# Editing a minibinder against a cyanobacterial DUF2358 protein

The surface that this binder covers is a largely hydrophobic stretch of a DUF2358 domain-containing protein from Cyanobacteriota. It takes in a short strand, a helix bearing phenylalanine and tryptophan, a proline-rich loop and a helix near the C-terminus, with an arginine on each of these helices. The binder is a helical miniprotein of 83 residues. All structures and outcomes described here come from computation, and none has been measured in the laboratory.

Target sequence: MDIIEILKQDYQKFPVDQTYSIYAENVYFQDPLNKFRGVERYKQMIRFINQWFINPQLDLHEINQLGDTIKTRWTLSWTTPLPWKPRIAIPGWSELHLNAEKLIDSHIDYWDCSRFDVITQHLPYKS

Starting binder sequence: DVFEIYLDVLRRAPGYTPQEQFILLLAGMLVELESENHPFDDDEEAERMVEALKIIIAAALGDMSPEFQEFAREYAADRRAAQ

This is the structural model for those sequences.
């Protein structure tokens, strides 16, 4: 199965049963709140999502490859474990880079909304 | 870094519910935003985020036991002392 088909399946079932073998051992990860290196830390982040994101849904809108760069456009939504169960949505896109061994060595997420917008989505009693 | 706070919560509060652990994560985020070395370049943005987090945390703590509320205060104090 090529990497585009693997990514499509992984997005569909996110965060369940992700394919870590397509990632370089020392992959660079970055999003608006975090940055780190290592596939083991990436696995820990996926476990965090599995533990604290209720009914997560990752809607893949577009996926394209140009050379060694794969770009995805998506919307991630989930419910956080607060008493009023706020539903959070982040529209965004990712830039994935493949190394010479065709493994992902860079994974950068960009949000179409601000960190403040994400925090305010948690406010109680949405109208 | 939010992921660092998550790992710290798991280390210090492994027996707490996901709801309790998430509230501790928010408390840790609030401490980081209130520090002089907060990760944002815009002090007005940081202040607005602090105000929003305070509202969220207060609302969430209101449904929690007095014992957990005290633990959350101690958690925040410990993170401030570690800075």
């Amino acid at each position: 199965m090529d990497i585009i088909e693997i990514l499509k399946q992984d997005y569909q079932k996110f965060p369940v049963d992700q394919t870590y073998s397509i990632y370089a051992e020392n992959v660079y990860f970055q999003d608006p709140l975090n940055k780190f290196r290592g596939v083991e830390r990436y696995k820990q982040m996926i476990r965090f999502i599995n533990q604290w994101f209720i009914n997560p849904q990752l809607d893949l809108h577009e996926i394209n490859q140009l050379g060694d760069t794969i770009k995805t456009r998506w919307t991630l939504s989930w419910t956080t474990p607060l008493p009023w169960k706020p539903r959070i949505a982040i529209p965004g896109w990712s830039e994935l880079h493949l190394n010479a061994e065709k493994l992902i060595d860079s994974h950068i997420d960009y949000w179409d909304c601000s960190r403040f917008d994400v925090i305010t989505q948690h406010l109680p009693y949405k109208s | 870094d939010v992921f660092e706070i998550y790992l710290d919560v798991l280390r210090r509060a492994p027996g707490y519910t996901p709801q309790e652990q998430f509230i501790l994560l928010l408390a840790g985020m609030l401490v980081e935003l209130e520090s002089e070395n907060h990760p944002f370049d815009d002090d007005e943005e940081a202040e607005r985020m602090v105000e929003a987090l305070k509202i969220i945390i207060a609302a969430a703590l209101g449904d929690m036991s007095p014992e957990f509320q005290e633990f959350a205060r101690e958690y925040a104090a410990d993170r401030r002392a570690a800075q």

At the start, the binder's first helix lies against target L33 and N34 and the target helix running from R41 to W52. Its second helix reaches from target W52 to the loop around target P81, and its third covers target W84 and the stretch from R115 to P124. Each candidate makes one edit to the best design so far, and the edit is carried forward only if the prediction improves.

1. M49F in the binder is expected to leave affinity for the target about where it is. Binder M49, in the third helix, rests against target R115, F116 and I119. Phenylalanine keeps R115 and I119 but lets go of F116, and a few contacts elsewhere lapse, including that of binder L53 with target I119. The ring seems to be an adequate hydrophobic substitute with no advantage, so the starting design stays.

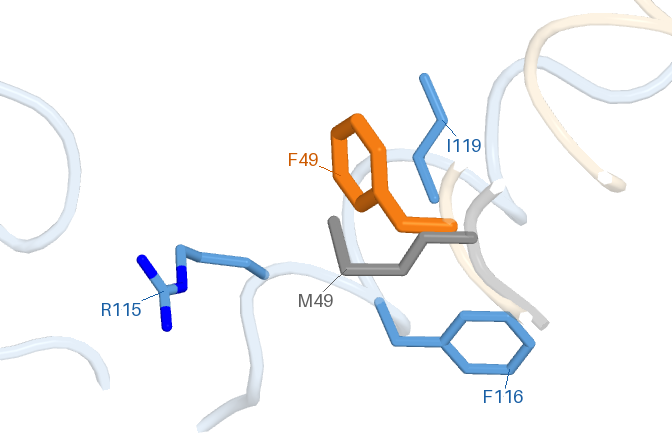
Binder edit M49F with target R115, F116 and I119, showing the old side chain in gray, the new one in orange and the target's residues in blue. Throughout, dashed lines are the polar contacts of just the one model drawn; the description keeps to bonds found in a majority of the models.

2. Incorporating F40L is predicted to boost affinity. Position 40 lies in a binder loop, and both side chains lean on target R115. The gains appear elsewhere: binder D41 forms a salt bridge with that arginine, binder E45 hydrogen-bonds to its backbone, and binder L26 meets target L82, although binder A59 leaves target P124. The smaller leucine may let the nearby acidic residues settle around the positive charge. F40L is carried forward.

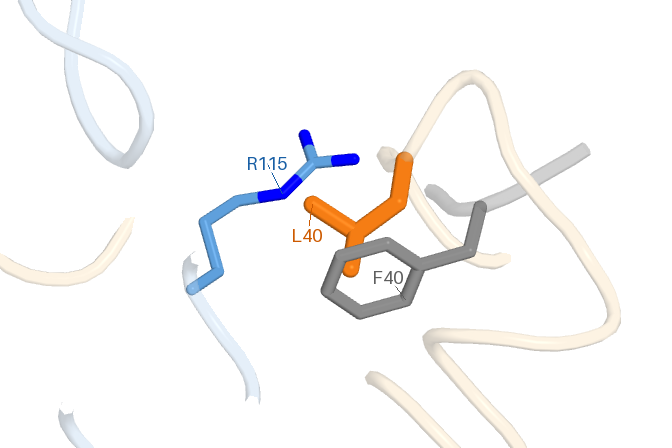
Binder edit F40L beside target R115.

3. In simulations of the complex, the M49I variant is predicted to bind less favorably than the best design so far. Isoleucine touches target R115, F116 and I119 just as methionine does, but binder V2 loses its hydrogen bond to target N34, and binder L26 parts from target L82. Isoleucine branches close to the backbone, which may sit awkwardly in this helix and shift the binder a little. M49 stays.

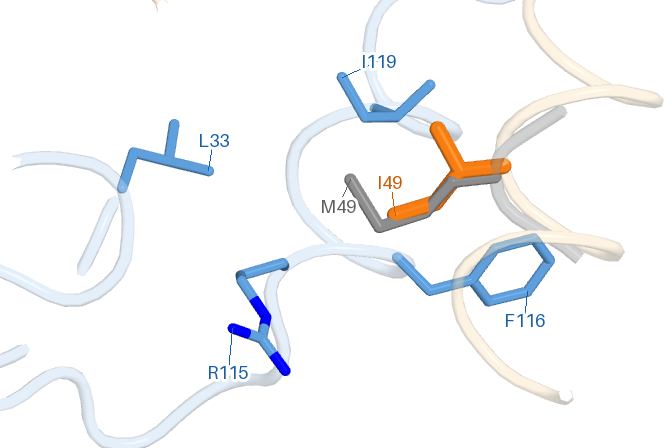
Binder edit M49I with target L33, R115, F116 and I119.

4. F3D is expected to leave affinity essentially intact. In the first helix, binder F3 lies against target R41, Q44 and M45 and makes a backbone hydrogen bond to target N34. Aspartate exchanges all of this for a salt bridge with R41. Hydrogen bonds from binder V2 to target N34 and from binder Y6 to target Q51 also go, as does the contact of binder F22 with target W52. The charge pair plausibly offsets these losses, but without a net gain the edit is set aside.

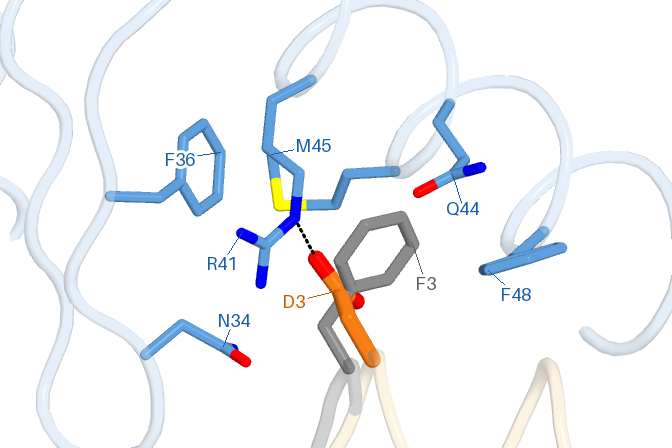
Binder edit F3D with target N34, F36, R41, Q44, M45 and F48.

5. Introducing M64G is predicted to reduce affinity. Binder M64, in the loop after the third helix, only grazes target P83, and glycine makes no lasting contact. Target L82 changes partners, losing binder L26 and gaining binder Q19. With so little direct contact at stake, the cost may come from glycine loosening the binder's own structure. Methionine is retained.

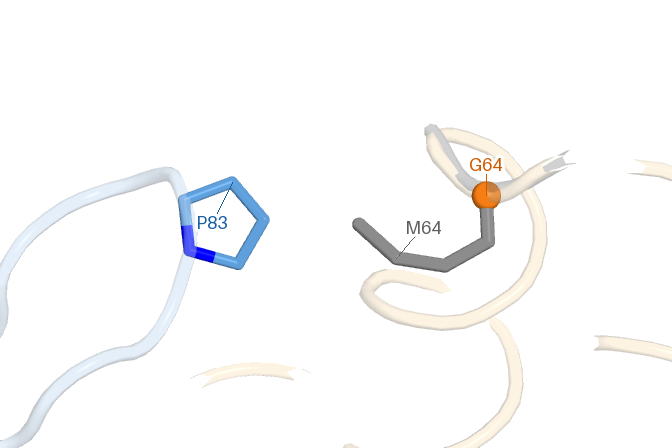
Binder edit M64G near target P83.

6. In the modelled complex, the R48Y variant is expected to bind less favorably than the best design so far. Binder R48, in the third helix, lies against the ring of target F116, and tyrosine does likewise, so the contacts do not explain the drop. Arginine can offer an aromatic ring both a flexible chain and a positive charge, a combination that tyrosine may be unable to replace. R48 stays.

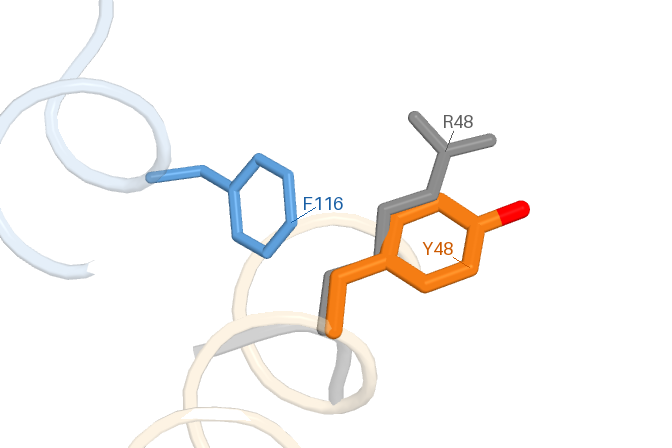
Binder edit R48Y beside target F116.

7. Q21L in the binder is expected to lower affinity. Glutamine and leucine at this second-helix position both touch target W52, but with leucine, binder V9 loses that tryptophan and binder L26 loses target L82. A more hydrophobic residue might seem a natural partner for an aromatic ring, yet its branched shape apparently disturbs the surrounding fit. The edit is dropped.

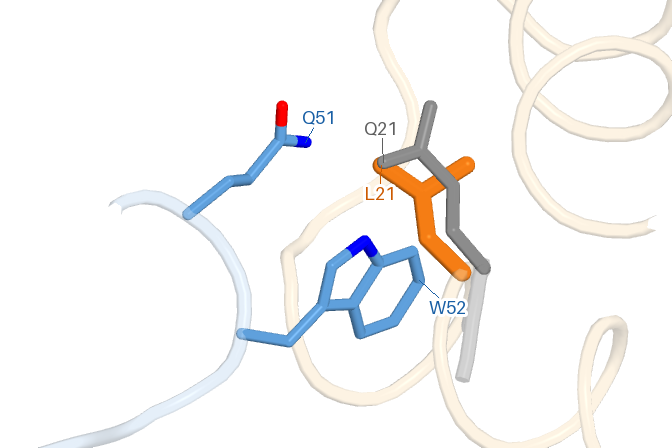
Binder edit Q21L with target Q51 and W52.

8. Incorporating F3L is predicted to strengthen binding. Leucine preserves the backbone hydrogen bond to target N34 and the packing against target R41, Q44 and M45, and it also reaches target F36. Binder V2 gains a backbone-to-backbone hydrogen bond with target L33 and a contact with target F48, while binder L7 meets target Q44. A compact aliphatic side chain probably lets the first helix sit closer than the ring allows. F3L joins F40L in the best design so far.

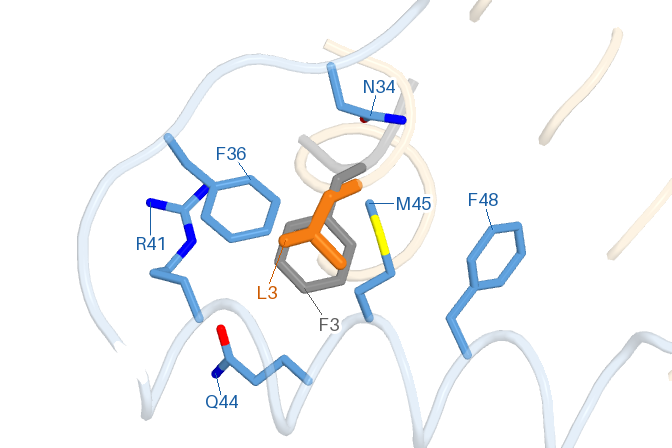
Binder edit F3L with target N34, F36, R41, Q44, M45 and F48.

9. In simulations, the D63Y variant is predicted to bind about as favorably as the best design so far. Binder D63 sits at the end of the third helix against target P83. Tyrosine keeps that contact and extends to target W84. The extra contact brings no clear benefit, perhaps because it lies at the rim of the interface, and D63 remains.

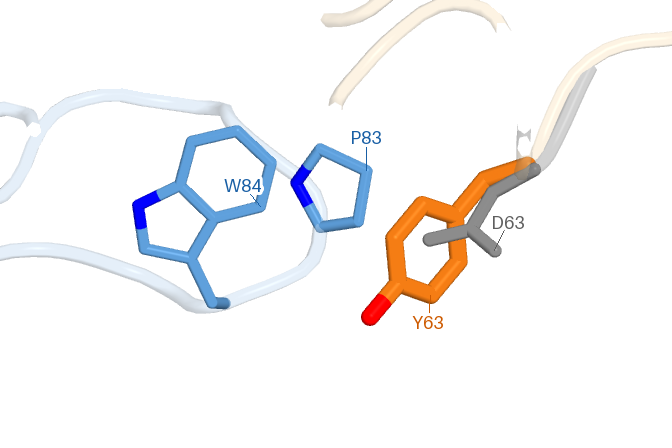
Binder edit D63Y with target P83 and W84.

10. I56V is expected to leave affinity much the same. Binder I56, in the third helix, nestles among target W84, I119, H122 and L123. Valine, shorter by one carbon, no longer reaches I119 but holds the others. This mostly nonpolar patch seems to accept a slightly smaller residue of the same character. The best design so far keeps I56.

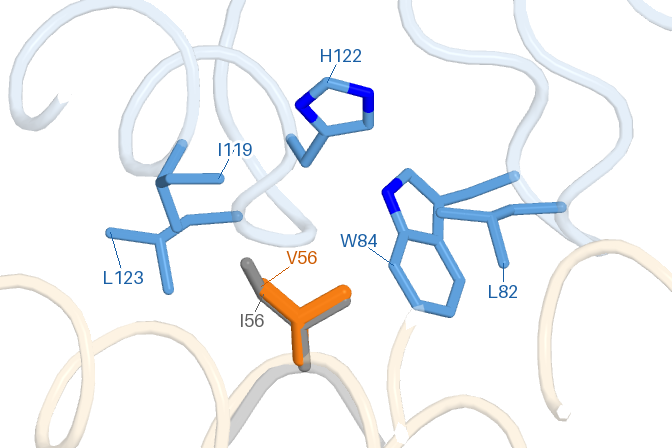
Binder edit I56V with target L82, W84, I119, H122 and L123.

11. Introducing I56E is predicted to reduce affinity sharply. Glutamate still lies against target I119, H122 and L123 but loses W84, and binder E45 comes away from target F116. The likely cost is that of taking a charge out of water and placing it among hydrophobic residues with no salt bridge in return. Together with the valine result, this suggests that nonpolar character matters more here than exact size. The edit is rejected.

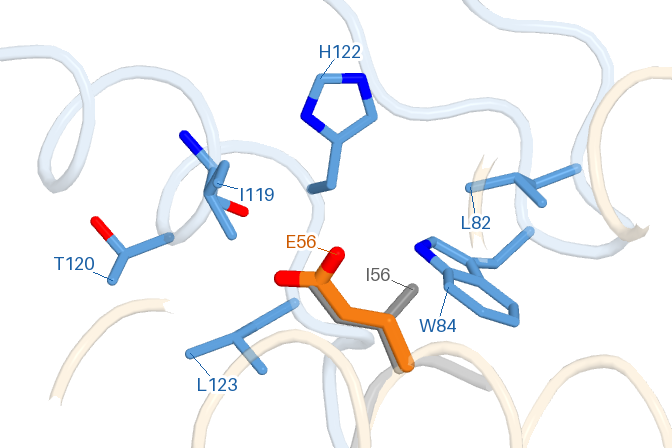
Binder edit I56E with target L82, W84, I119, T120, H122 and L123.

12. In the computed complex, the D63E variant is expected to bind about as well as the best design so far. Glutamate keeps the negative charge, adds a carbon and touches target P83 as aspartate does. The residue that is so costly at binder position 56 is tolerated here, presumably because its charge can stay in water. Nothing is carried forward.

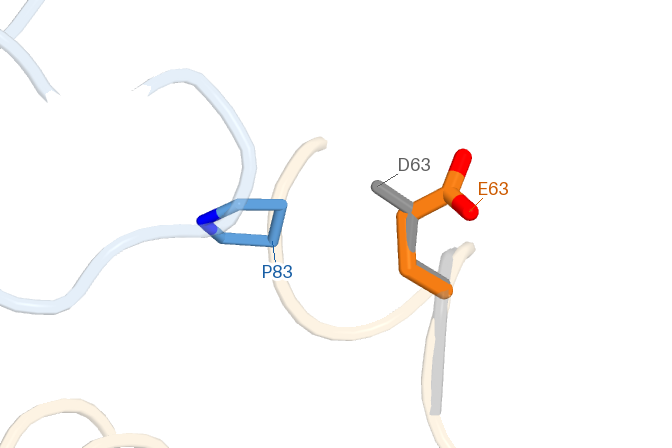
Binder edit D63E beside target P83.

13. D63W in the binder is expected to leave affinity largely unchanged. Despite its size, tryptophan simply takes over aspartate's contact with target P83. Acidic and aromatic residues of quite different sizes fare alike, which suggests that the target asks little of this position. D63 again stays.

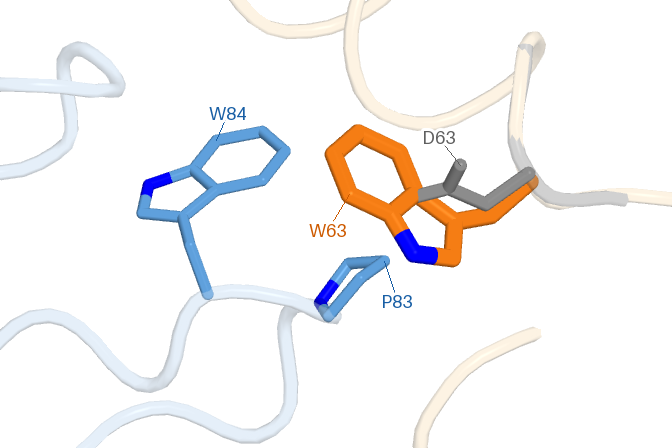
Binder edit D63W with target P83 and W84.

14. Incorporating R48I is predicted to weaken binding greatly. Isoleucine maintains the contact with target F116, but binder D41 loses its salt bridge to target R115, binder E45 loses its hydrogen bond to the backbone of that arginine, and binder L26 leaves target L82. Binder R48 may help to position the nearby acidic residues. That cannot be its whole role, since tyrosine also does worse without breaking those links. Arginine is retained.

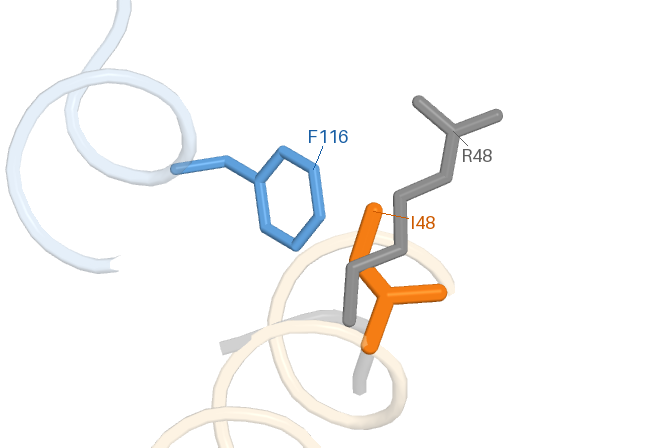
Binder edit R48I beside target F116.

15. In simulations, the I23Y variant is predicted to bind less favorably than the best design so far. Binder I23, in the second helix, just brushes target L82, and tyrosine finds no stable partner on the target. The contacts say little about the loss, though the bulky ring may fit poorly within the binder itself. I23 stays.

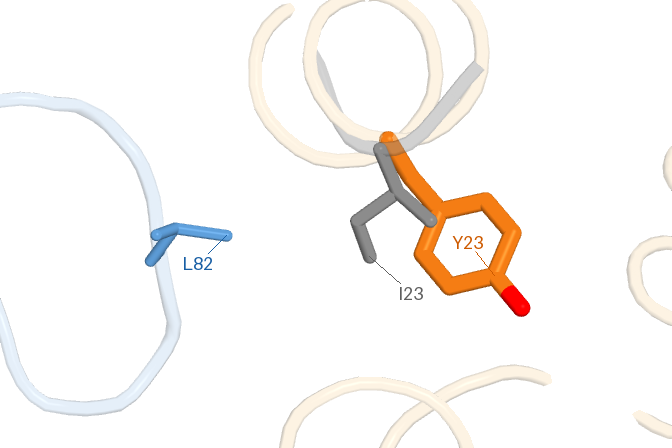
Binder edit I23Y near target L82.

16. L3I is expected to leave affinity about intact. Isoleucine keeps target R41 and M45 and picks up target F48, while giving up target F36, Q44 and the hydrogen bond to N34. The backbone bond between binder V2 and target L33 also disappears. Since these changes cost little, leucine's advantage over phenylalanine may owe more to its size and aliphatic character than to any particular bond. L3 remains.

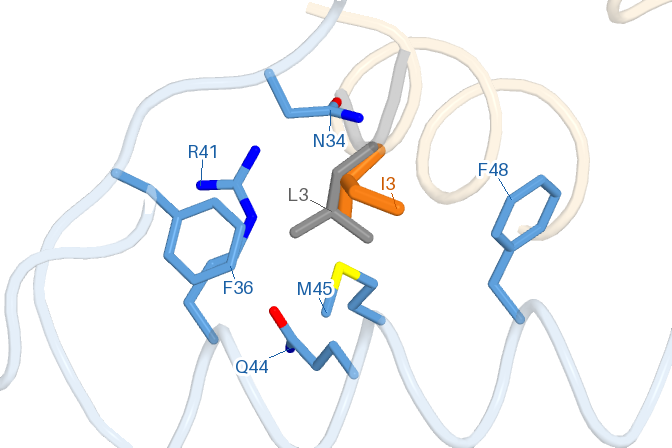
Binder edit L3I with target N34, F36, R41, Q44, M45 and F48.

17. Introducing M49D is not predicted to alter affinity appreciably. Like methionine, aspartate touches target F116 and I119, and it forms a salt bridge with target R115. However, binder D41 and L40 lose their hold on that arginine, and binder Q19 leaves target P81. The new salt bridge appears merely to replace an existing one, and M49 is kept.

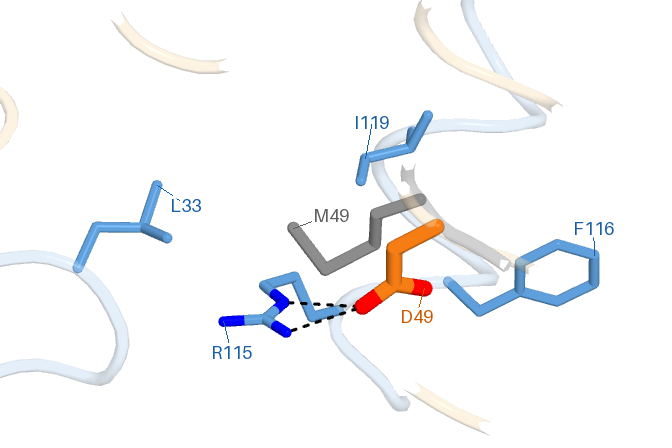
Binder edit M49D with target L33, R115, F116 and I119.

18. In simulations of the complex, the D1M variant is predicted to bind more favorably than the best design so far. At the binder's N-terminus, D1 has only glancing contact with target L33, N34, K35 and R41, whereas M1 forms a backbone-to-backbone hydrogen bond with L33. That bond uses no side-chain atoms, so the effect is probably indirect: replacing the charged aspartate may let the end of the chain settle beside the target's strand. D1M is carried forward.

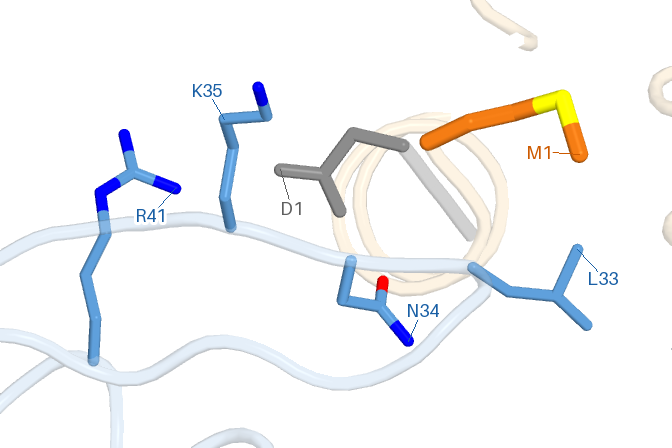
Binder edit D1M with target L33, N34, K35 and R41.

The best design overall combines D1M, F3L and F40L. It is predicted to bind far more favorably than the starting design, and its interface is modelled with confidence.

Final binder sequence: MVLEIYLDVLRRAPGYTPQEQFILLLAGMLVELESENHPLDDDEEAERMVEALKIIIAAALGDMSPEFQEFAREYAADRRAAQ

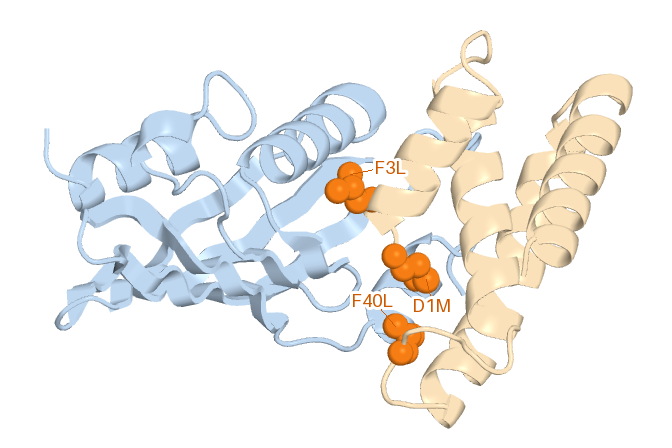
The whole final complex, with the target in pale blue, the binder in pale orange and the side chains changed by D1M, F3L and F40L as orange spheres.

Against this target, the predictions favor a broad hydrophobic face supported by well-placed polar contacts. At the binder's N-terminus, they prefer methionine to aspartate at position 1, with the backbone bonded to target L33, and a medium aliphatic residue, leucine or isoleucine, at position 3 against target R41 and M45. Binder Y6, V9, Q21, F22 and L25 gather around target W52, and F22 also reaches the proline-rich loop. Of these, only position 21 is varied, and there glutamine is favored over leucine.

Around target R115 and F116, the predictions favor leucine over phenylalanine at binder position 40, alongside the acidic D41 and E45, and arginine at position 48. Binder position 56 calls for a nonpolar side chain, isoleucine or valine, against target W84, H122 and L123. There is more freedom at binder position 49, where methionine, phenylalanine and aspartate fare alike, and at position 63, which accepts every residue tried.

The largest predicted penalties come from glutamate at binder position 56 and isoleucine at 48. The predictions also argue against tyrosine at 48, isoleucine at 49, tyrosine at 23 and glycine at 64, even though the last two positions hardly meet the target.